The starting design was a nanobody of 119 residues, modelled against a largely helical face of the phosphocarrier protein HPr.

Target sequence: MTAHETTALVPEGVGLHARPAALFVQKAAGFTSTIRLTCGDRTADGKSILGVLQLGASAGSQVTIQAEGGDAKEAAEQLADFIREIA

Starting nanobody: EVQLVESGGGVVQPGGSLRLSCAASGFTFSRYIMYWYRQAAGIERELIASINIDGSTEYVDSVKGRFTISRDNSENTMYLQMNSLRAEDTGLYYCATFPTIRSRLPDVWGQGTLVTVSS

Predicted starting complex, target first:
Amino acid sequence: MTAHETTALVPEGVGLHARPAALFVQKAAGFTSTIRLTCGDRTADGKSILGVLQLGASAGSQVTIQAEGGDAKEAAEQLADFIREIA
Amino acid sequence: EVQLVESGGGVVQPGGSLRLSCAASGFTFSRYIMYWYRQAAGIERELIASINIDGSTEYVDSVKGRFTISRDNSENTMYLQMNSLRAEDTGLYYCATFPTIRSRLPDVWGQGTLVTVSS
């Protein structure tokens, strides 16, 4: 089993709220790996809409994505890119 | 054409039950997380329940234990079983789904079905 970790900076003016959170969770659900998100001292299941909303990743925050499973590298990299490209 | 159509709303007494349906068409239903939202008068739409593509479910605290979301991928339909209804459950109930970045689908919402809980 592979594990992969990467970080992404949340762009200015946007955060992982409401619609961006739902889009993130939809994308995360497409991977078989488990996904853990960390922002500051908060952590959440990346496939949980309530968890991602409660994570409170605001503009300018750094989010760590930890993926574990057969598609861990793709999951961590693509989810990090999603966060970097929130508009 | 991508559509979601809610049905099953109505007038019910406190403590009663209703089952809402969300019929989906025009997309691969089984590949999307599905959501129920509700909107009371003068309030923004609130997420109340979700069902993931693997069938796992989440509920906000105000409905947990009383509402059950389910899906039937062979019928392209999602359901919300609402038990022990309270006056504060009154509102317009919407089903929704949201595309990934790679999807060409727009955000998809139904037009809503009205639930009224009153004596």

Residues are numbered sequentially along each chain, not by an antibody scheme. In the binder's CDR1, Ile33 rested on target Val25 and Gln26, and the backbones of Arg31 and Ile33 hydrogen-bonded to that glutamine. Binder Tyr35 and framework Leu47 met target Ile49. CDR2 reached target Ala29 and the stretch from Lys47 to Leu50. CDR3 lay along the helix bearing target Arg19 and Ala22, and brought binder Arg102 near the like charge of target Lys27.

All structures and effects came from comparing computed models, and none was measured. Each variant was judged against the parent sequence, meaning the best design up to that point.

I33Q put a polar amide in place of the CDR1 isoleucine that rested on target Val25 and Gln26. The binder with I33Q was predicted to bind far less avidly than the parent sequence. No reliable bound arrangement emerged. Glutamine probably made a poor cover for the nonpolar Val25, since burying an amide is costly unless it finds hydrogen-bond partners.

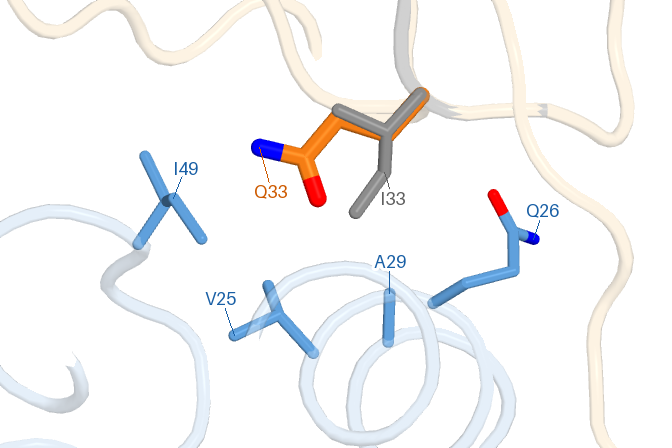
I33Q, laid onto the parent's pose, is shown by target Val25, Gln26 and Ile49, with the old side chain gray, the new one orange and target residues blue. Throughout, dashed lines are the polar contacts of just the one model drawn; a bond that most other predictions lack is treated as absent in the text.

D107F replaced the CDR3 aspartate that lay against target Arg19 and formed a salt bridge with it. Were it adopted, the target was expected to be held about equally tightly. Phe107 touched target Ala22, and binder Phe98 gained Arg19 and Leu23. Binder Thr100 and Ile101 left target Gln26 and Phe82, respectively, while Arg102 moved away from target Lys27. New packing may have offset the lost salt bridge. The parent kept Asp107.

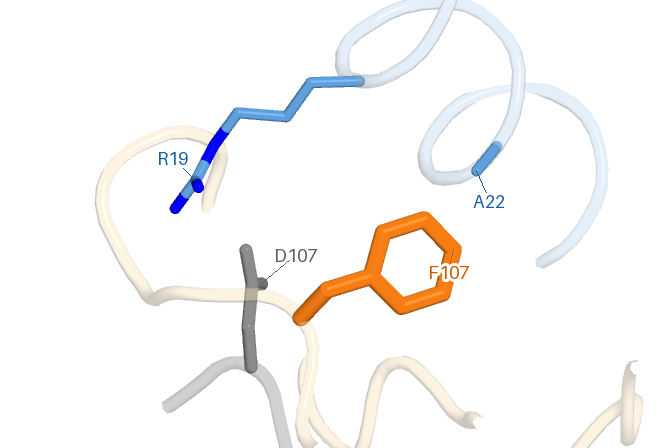
D107F is shown beside target Arg19 and Ala22.

Next came S50W, at a CDR2 serine that only grazed target Ile49. Relative to the parent sequence, predicted affinity was sharply lowered. The variant could not be placed on the target with confidence. A light contact need not mean spare room, and the bulky indole probably crowded the target segment around Ile49.

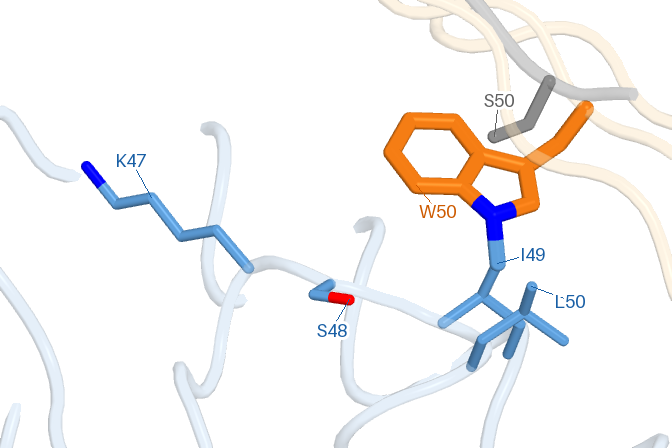
S50W is shown with target Lys47, Ser48, Ile49 and Leu50.

Y35S removed the CDR1 aromatic ring that leaned on target Ile49. This binder was predicted to bind less avidly than the parent sequence, and its position on the target became uncertain. Serine retains a hydroxyl but has little reach, so it likely left the hydrophobic Ile49 partly uncovered.

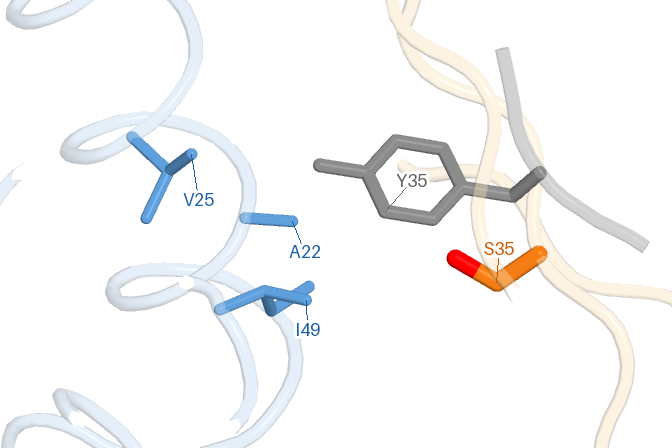
Y35S is shown near target Ala22, Val25 and Ile49.

I33Y set an aromatic ring where the binder's isoleucine met target Val25 and Gln26. With it in place, the target was expected to be held far more weakly. Modelling yielded no dependable complex. Tyrosine offers ample nonpolar surface, but its long, flat shape may not have fitted so close to the helix.

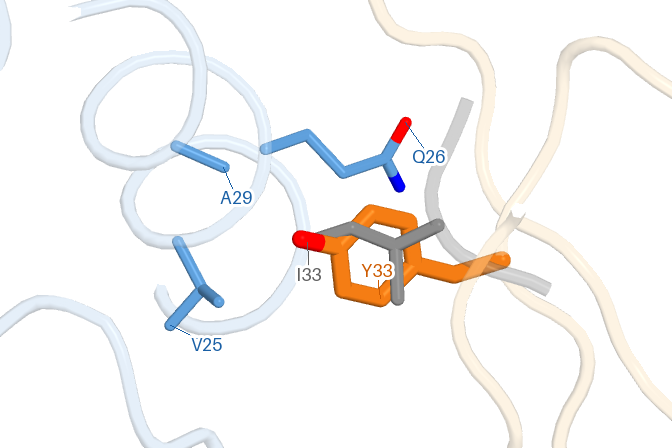
I33Y is shown against target Val25, Gln26 and Ala29.

L105D introduced a negative charge at a CDR3 leucine that had no consistent contact with the target. Computed affinity was raised relative to the parent sequence, and the substitution was carried forward. Asp105 just brushed target Arg19, and binder Tyr35 gained Ala22. Binder Thr100, Ile101 and Arg102 drew away from target Gln26, Phe82 and Lys27, respectively. Those departures had also accompanied D107F without net benefit, so attraction between the added carboxylate and Arg19 seemed a likelier explanation than relief of charge repulsion alone.

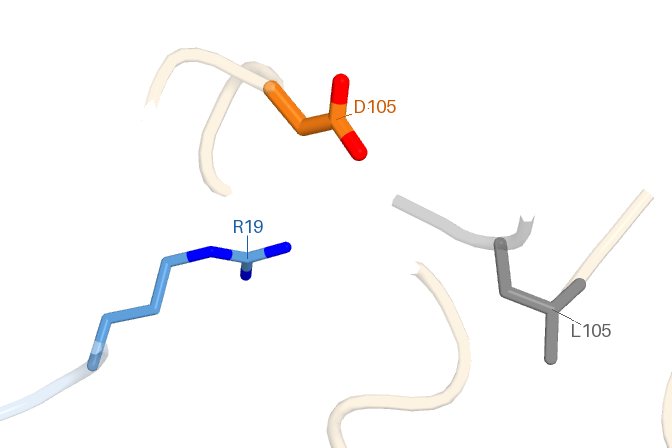
L105D is shown near target Arg19, with the earlier binder laid onto the new pose.

I33M exchanged the branched CDR1 side chain on target Val25 and Gln26 for a flexible, unbranched one. The binder with I33M was predicted to bind much less avidly than the parent sequence. No trustworthy placement was found. Because methionine is also nonpolar, the result suggested that the site depended on isoleucine's compact shape as well as its hydrophobicity.

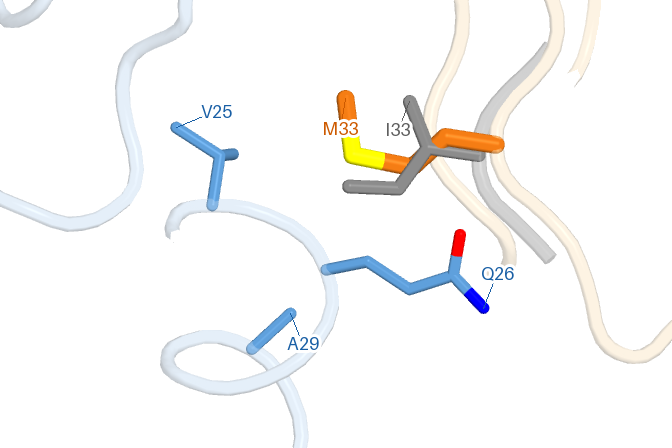
I33M is shown with target Val25, Gln26 and Ala29.

I101L moved the branch point of a CDR3 side chain that now only skimmed target Leu23. Had it been adopted, the modelled hold on the target would have been about as tight, and the parent stayed unchanged. Leu101 made the same glancing contact. At the edge of the interface, the difference between two isomers apparently mattered little.

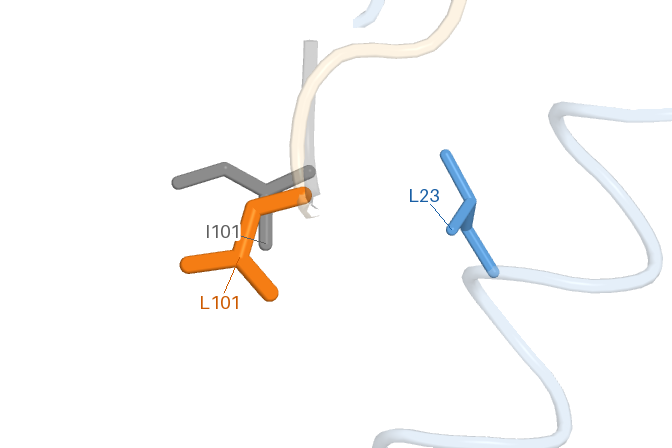
I101L is shown beside target Leu23.

F98Y added a hydroxyl to the CDR3 ring that, in the current parent, lay against target Arg19 and Ala22. Predicted affinity rose, and Tyr98 joined Asp105 in the parent sequence. The ring now contacted target Ala22 and Leu23, while binder Tyr35 lost its contact with Ala22. No new hydrogen bond was seen, so the gain may have come from a better seating of the ring along the helix.

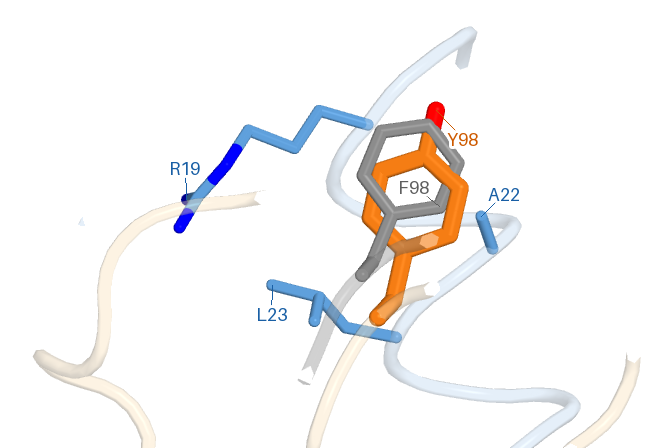
F98Y is shown with target Arg19, Ala22 and Leu23.

P106V replaced a CDR3 proline that made no lasting contact with the target. The binder with P106V was predicted to bind more avidly than the parent sequence, and the substitution was kept. Val106 also stayed off the target, but its neighbour Asp105 now settled against target Leu23. Proline restricts the backbone, and removing that restraint plausibly let the loop fit the helix more closely.

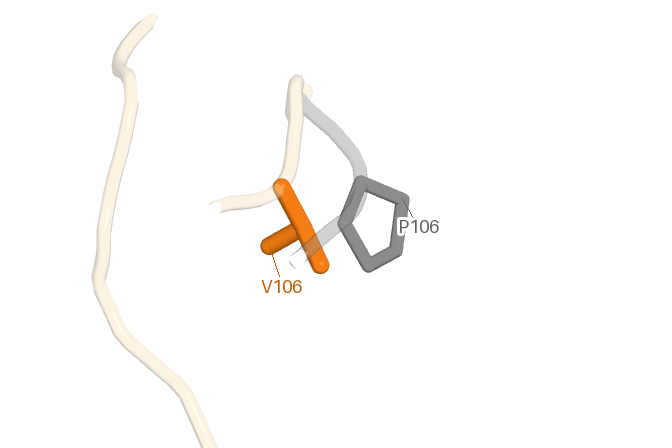
P106V is shown in the binder, with no target residue close enough to be drawn.

I33K brought a positive charge to the CDR1 position covering target Val25 and Gln26. Were it adopted, the target was expected to be held much more weakly. The model gave no convincing bound orientation. Burying lysine's charge would be costly, but the simplest reading was broader: glutamine, tyrosine, methionine and lysine are all longer than isoleucine, and all lack its branch next to the backbone.

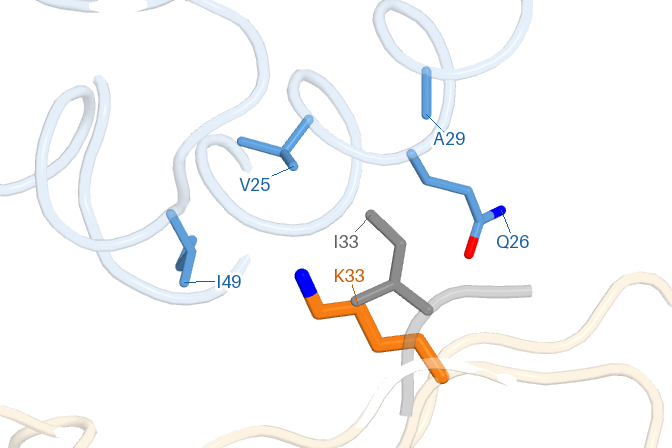
I33K is shown among target Val25, Gln26, Ala29 and Ile49.

E58M altered a CDR2 glutamate that hydrogen-bonded to target Ser48 and the backbone of Ile49, while lying against Ser48 and Leu50. Relative to the parent sequence, computed affinity fell steeply, and the binding geometry was left unresolved. Methionine has a similar length but accepts hydrogen bonds poorly. The carboxylate probably mattered because a target helix begins here, and the exposed backbone NH groups at a helix start suit a negative partner.

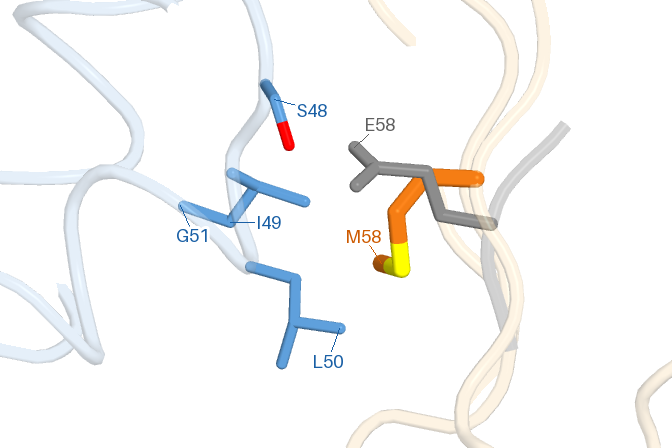
E58M is shown with target Ser48, Ile49, Leu50 and Gly51.

N52P replaced the CDR2 asparagine that hydrogen-bonded to the backbone of target Lys47. This variant was predicted to bind less avidly than the parent sequence. Pro52 made no stable contact, and binder Ile53 lost target Ala29, although Tyr35 regained target Ala22. Proline cannot donate a hydrogen bond, and it may also have bent the loop enough to displace its neighbour.

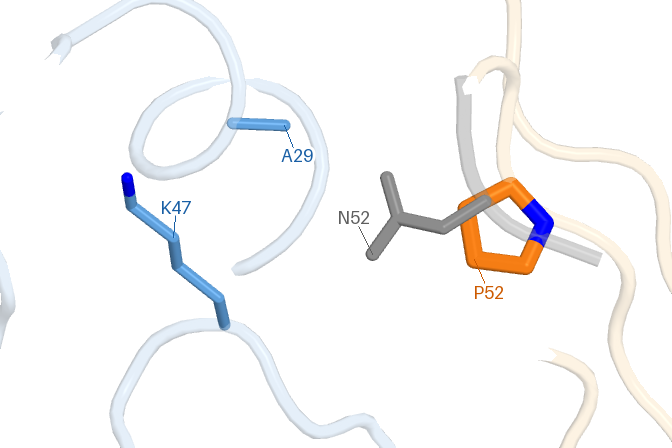
N52P is shown near target Ala29 and Lys47.

Y98D put a short acid in place of the CDR3 ring on target Ala22 and Leu23. With this substitution, the predicted hold on the target was far weaker. No credible complex was obtained. Both phenylalanine and tyrosine had covered nonpolar surface here, which aspartate presumably could not do, even with the positive charge of target Arg19 nearby.

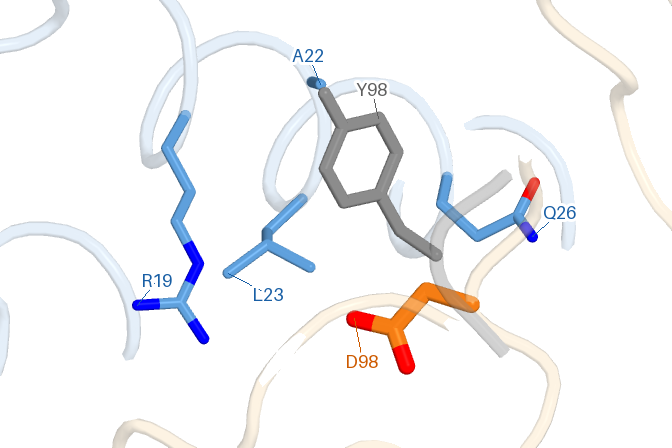
Y98D is shown with target Arg19, Ala22, Leu23 and Gln26.

I53M lengthened the CDR2 side chain that sat on target Ala29. Modelled affinity was neither clearly raised nor lowered, so the parent sequence retained Ile53. Met53 still reached Ala29, though the hydrogen bond from binder Asn52 to target Lys47 was lost. This site seemed less selective about shape than position 33. The result also suggested that the cost of N52P involved more than that hydrogen bond.

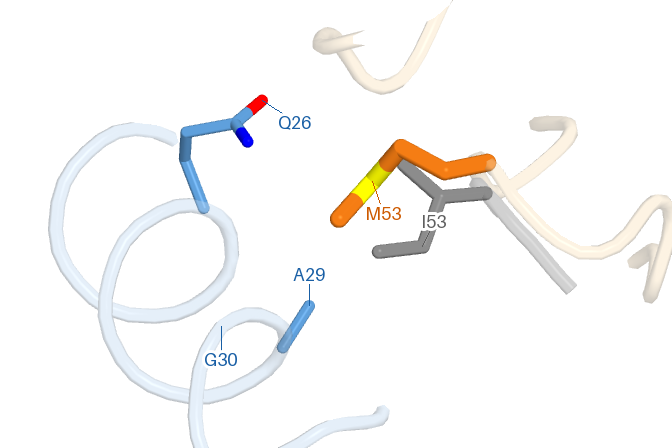
I53M is shown beside target Gln26, Ala29 and Gly30.

Y32T shortened a CDR1 tyrosine that pressed on target Gln26 in the parent sequence. The binder with Y32T was expected to bind far less avidly. Thr32 had no persistent contact with the target. The ring had probably helped enclose Gln26 where it met the CDR1 backbone, and it may also have supported the loop's shape.

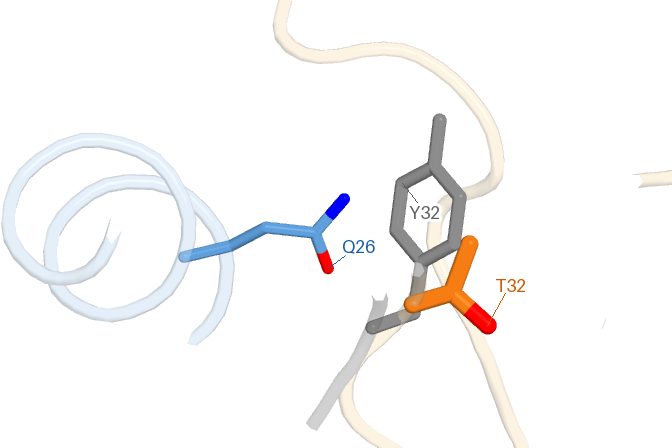
Y32T is shown next to target Gln26.

E58Y placed an aromatic side chain at the CDR2 glutamate that engaged target Ser48, Ile49 and Leu50. Were it adopted, the target was predicted to be held far more weakly. The variant found no well-defined position. Tyrosine can form hydrogen bonds, but it is neutral and carries its hydroxyl farther out. Together with E58M, this pointed to a need for glutamate's charge and geometry.

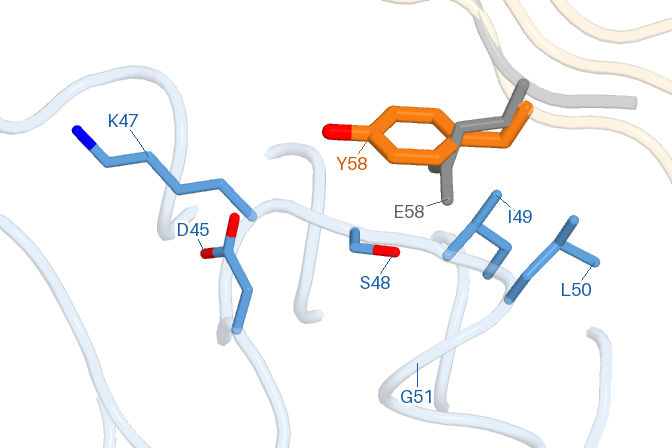
E58Y is shown with target Asp45 and the stretch from Lys47 to Gly51.

D107L swapped the CDR3 aspartate paired with target Arg19 for a nonpolar residue with similar branching. Relative to the parent sequence, predicted affinity was lowered. Leu107 did not reliably touch the target, so the salt bridge apparently went uncompensated. Phenylalanine had found alternative packing from this position, although in an earlier parent with a different CDR3.

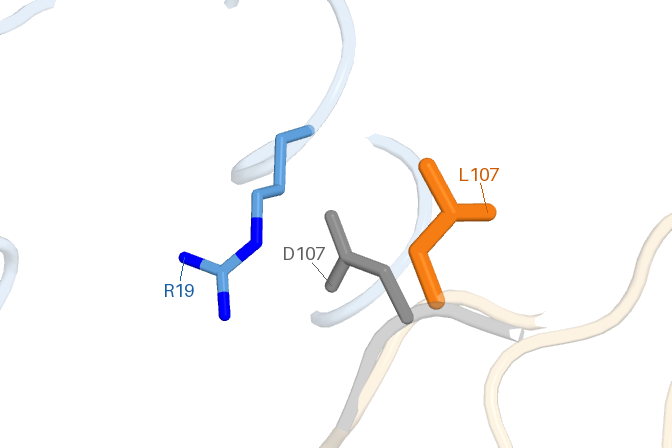
D107L is shown beside target Arg19.

The best design overall carried F98Y+L105D+P106V, all in CDR3. It was predicted to bind far better than the starting design, and its interface was modelled with moderate confidence.

Final nanobody: EVQLVESGGGVVQPGGSLRLSCAASGFTFSRYIMYWYRQAAGIERELIASINIDGSTEYVDSVKGRFTISRDNSENTMYLQMNSLRAEDTGLYYCATYPTIRSRDVDVWGQGTLVTVSS

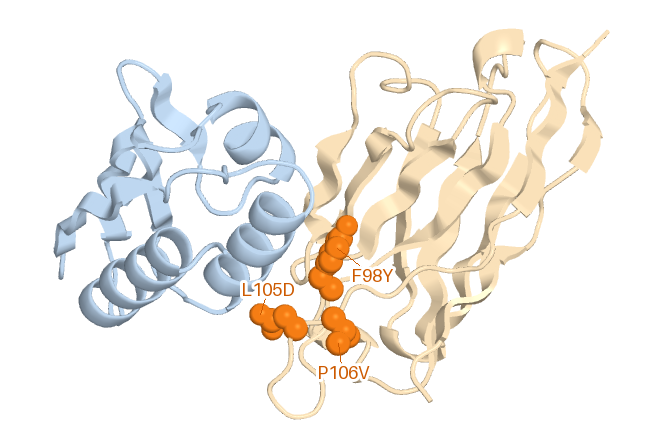
The final complex is shown with the target pale blue, the binder pale orange and the side chains that differ from the start as orange spheres.

Against this face of HPr, the predictions favored preserving the core contacts of CDR1 and CDR2. In the binder, that meant a compact, branched Ile33 on target Val25 and Gln26, an aromatic Tyr32 beside that glutamine, and Tyr35 over target Ile49. It also meant an acidic Glu58 at target Ser48 and the Ile49 backbone, a small side chain at binder position 50, and asparagine over proline at 52. Binder positions 53 and 101 each tolerated a similar hydrophobic residue without gain.

In CDR3, the predictions favored an aromatic ring at 98, preferably tyrosine, over target Ala22 and Leu23, along with aspartates at 105 and 107 near target Arg19 and valine in place of proline between them. They argued against longer side chains at binder position 33, great bulk at 50, neutral replacements at 58, small polar residues in place of the rings at 32, 35 and 98, and giving up the salt bridge at 107 without new packing to replace it.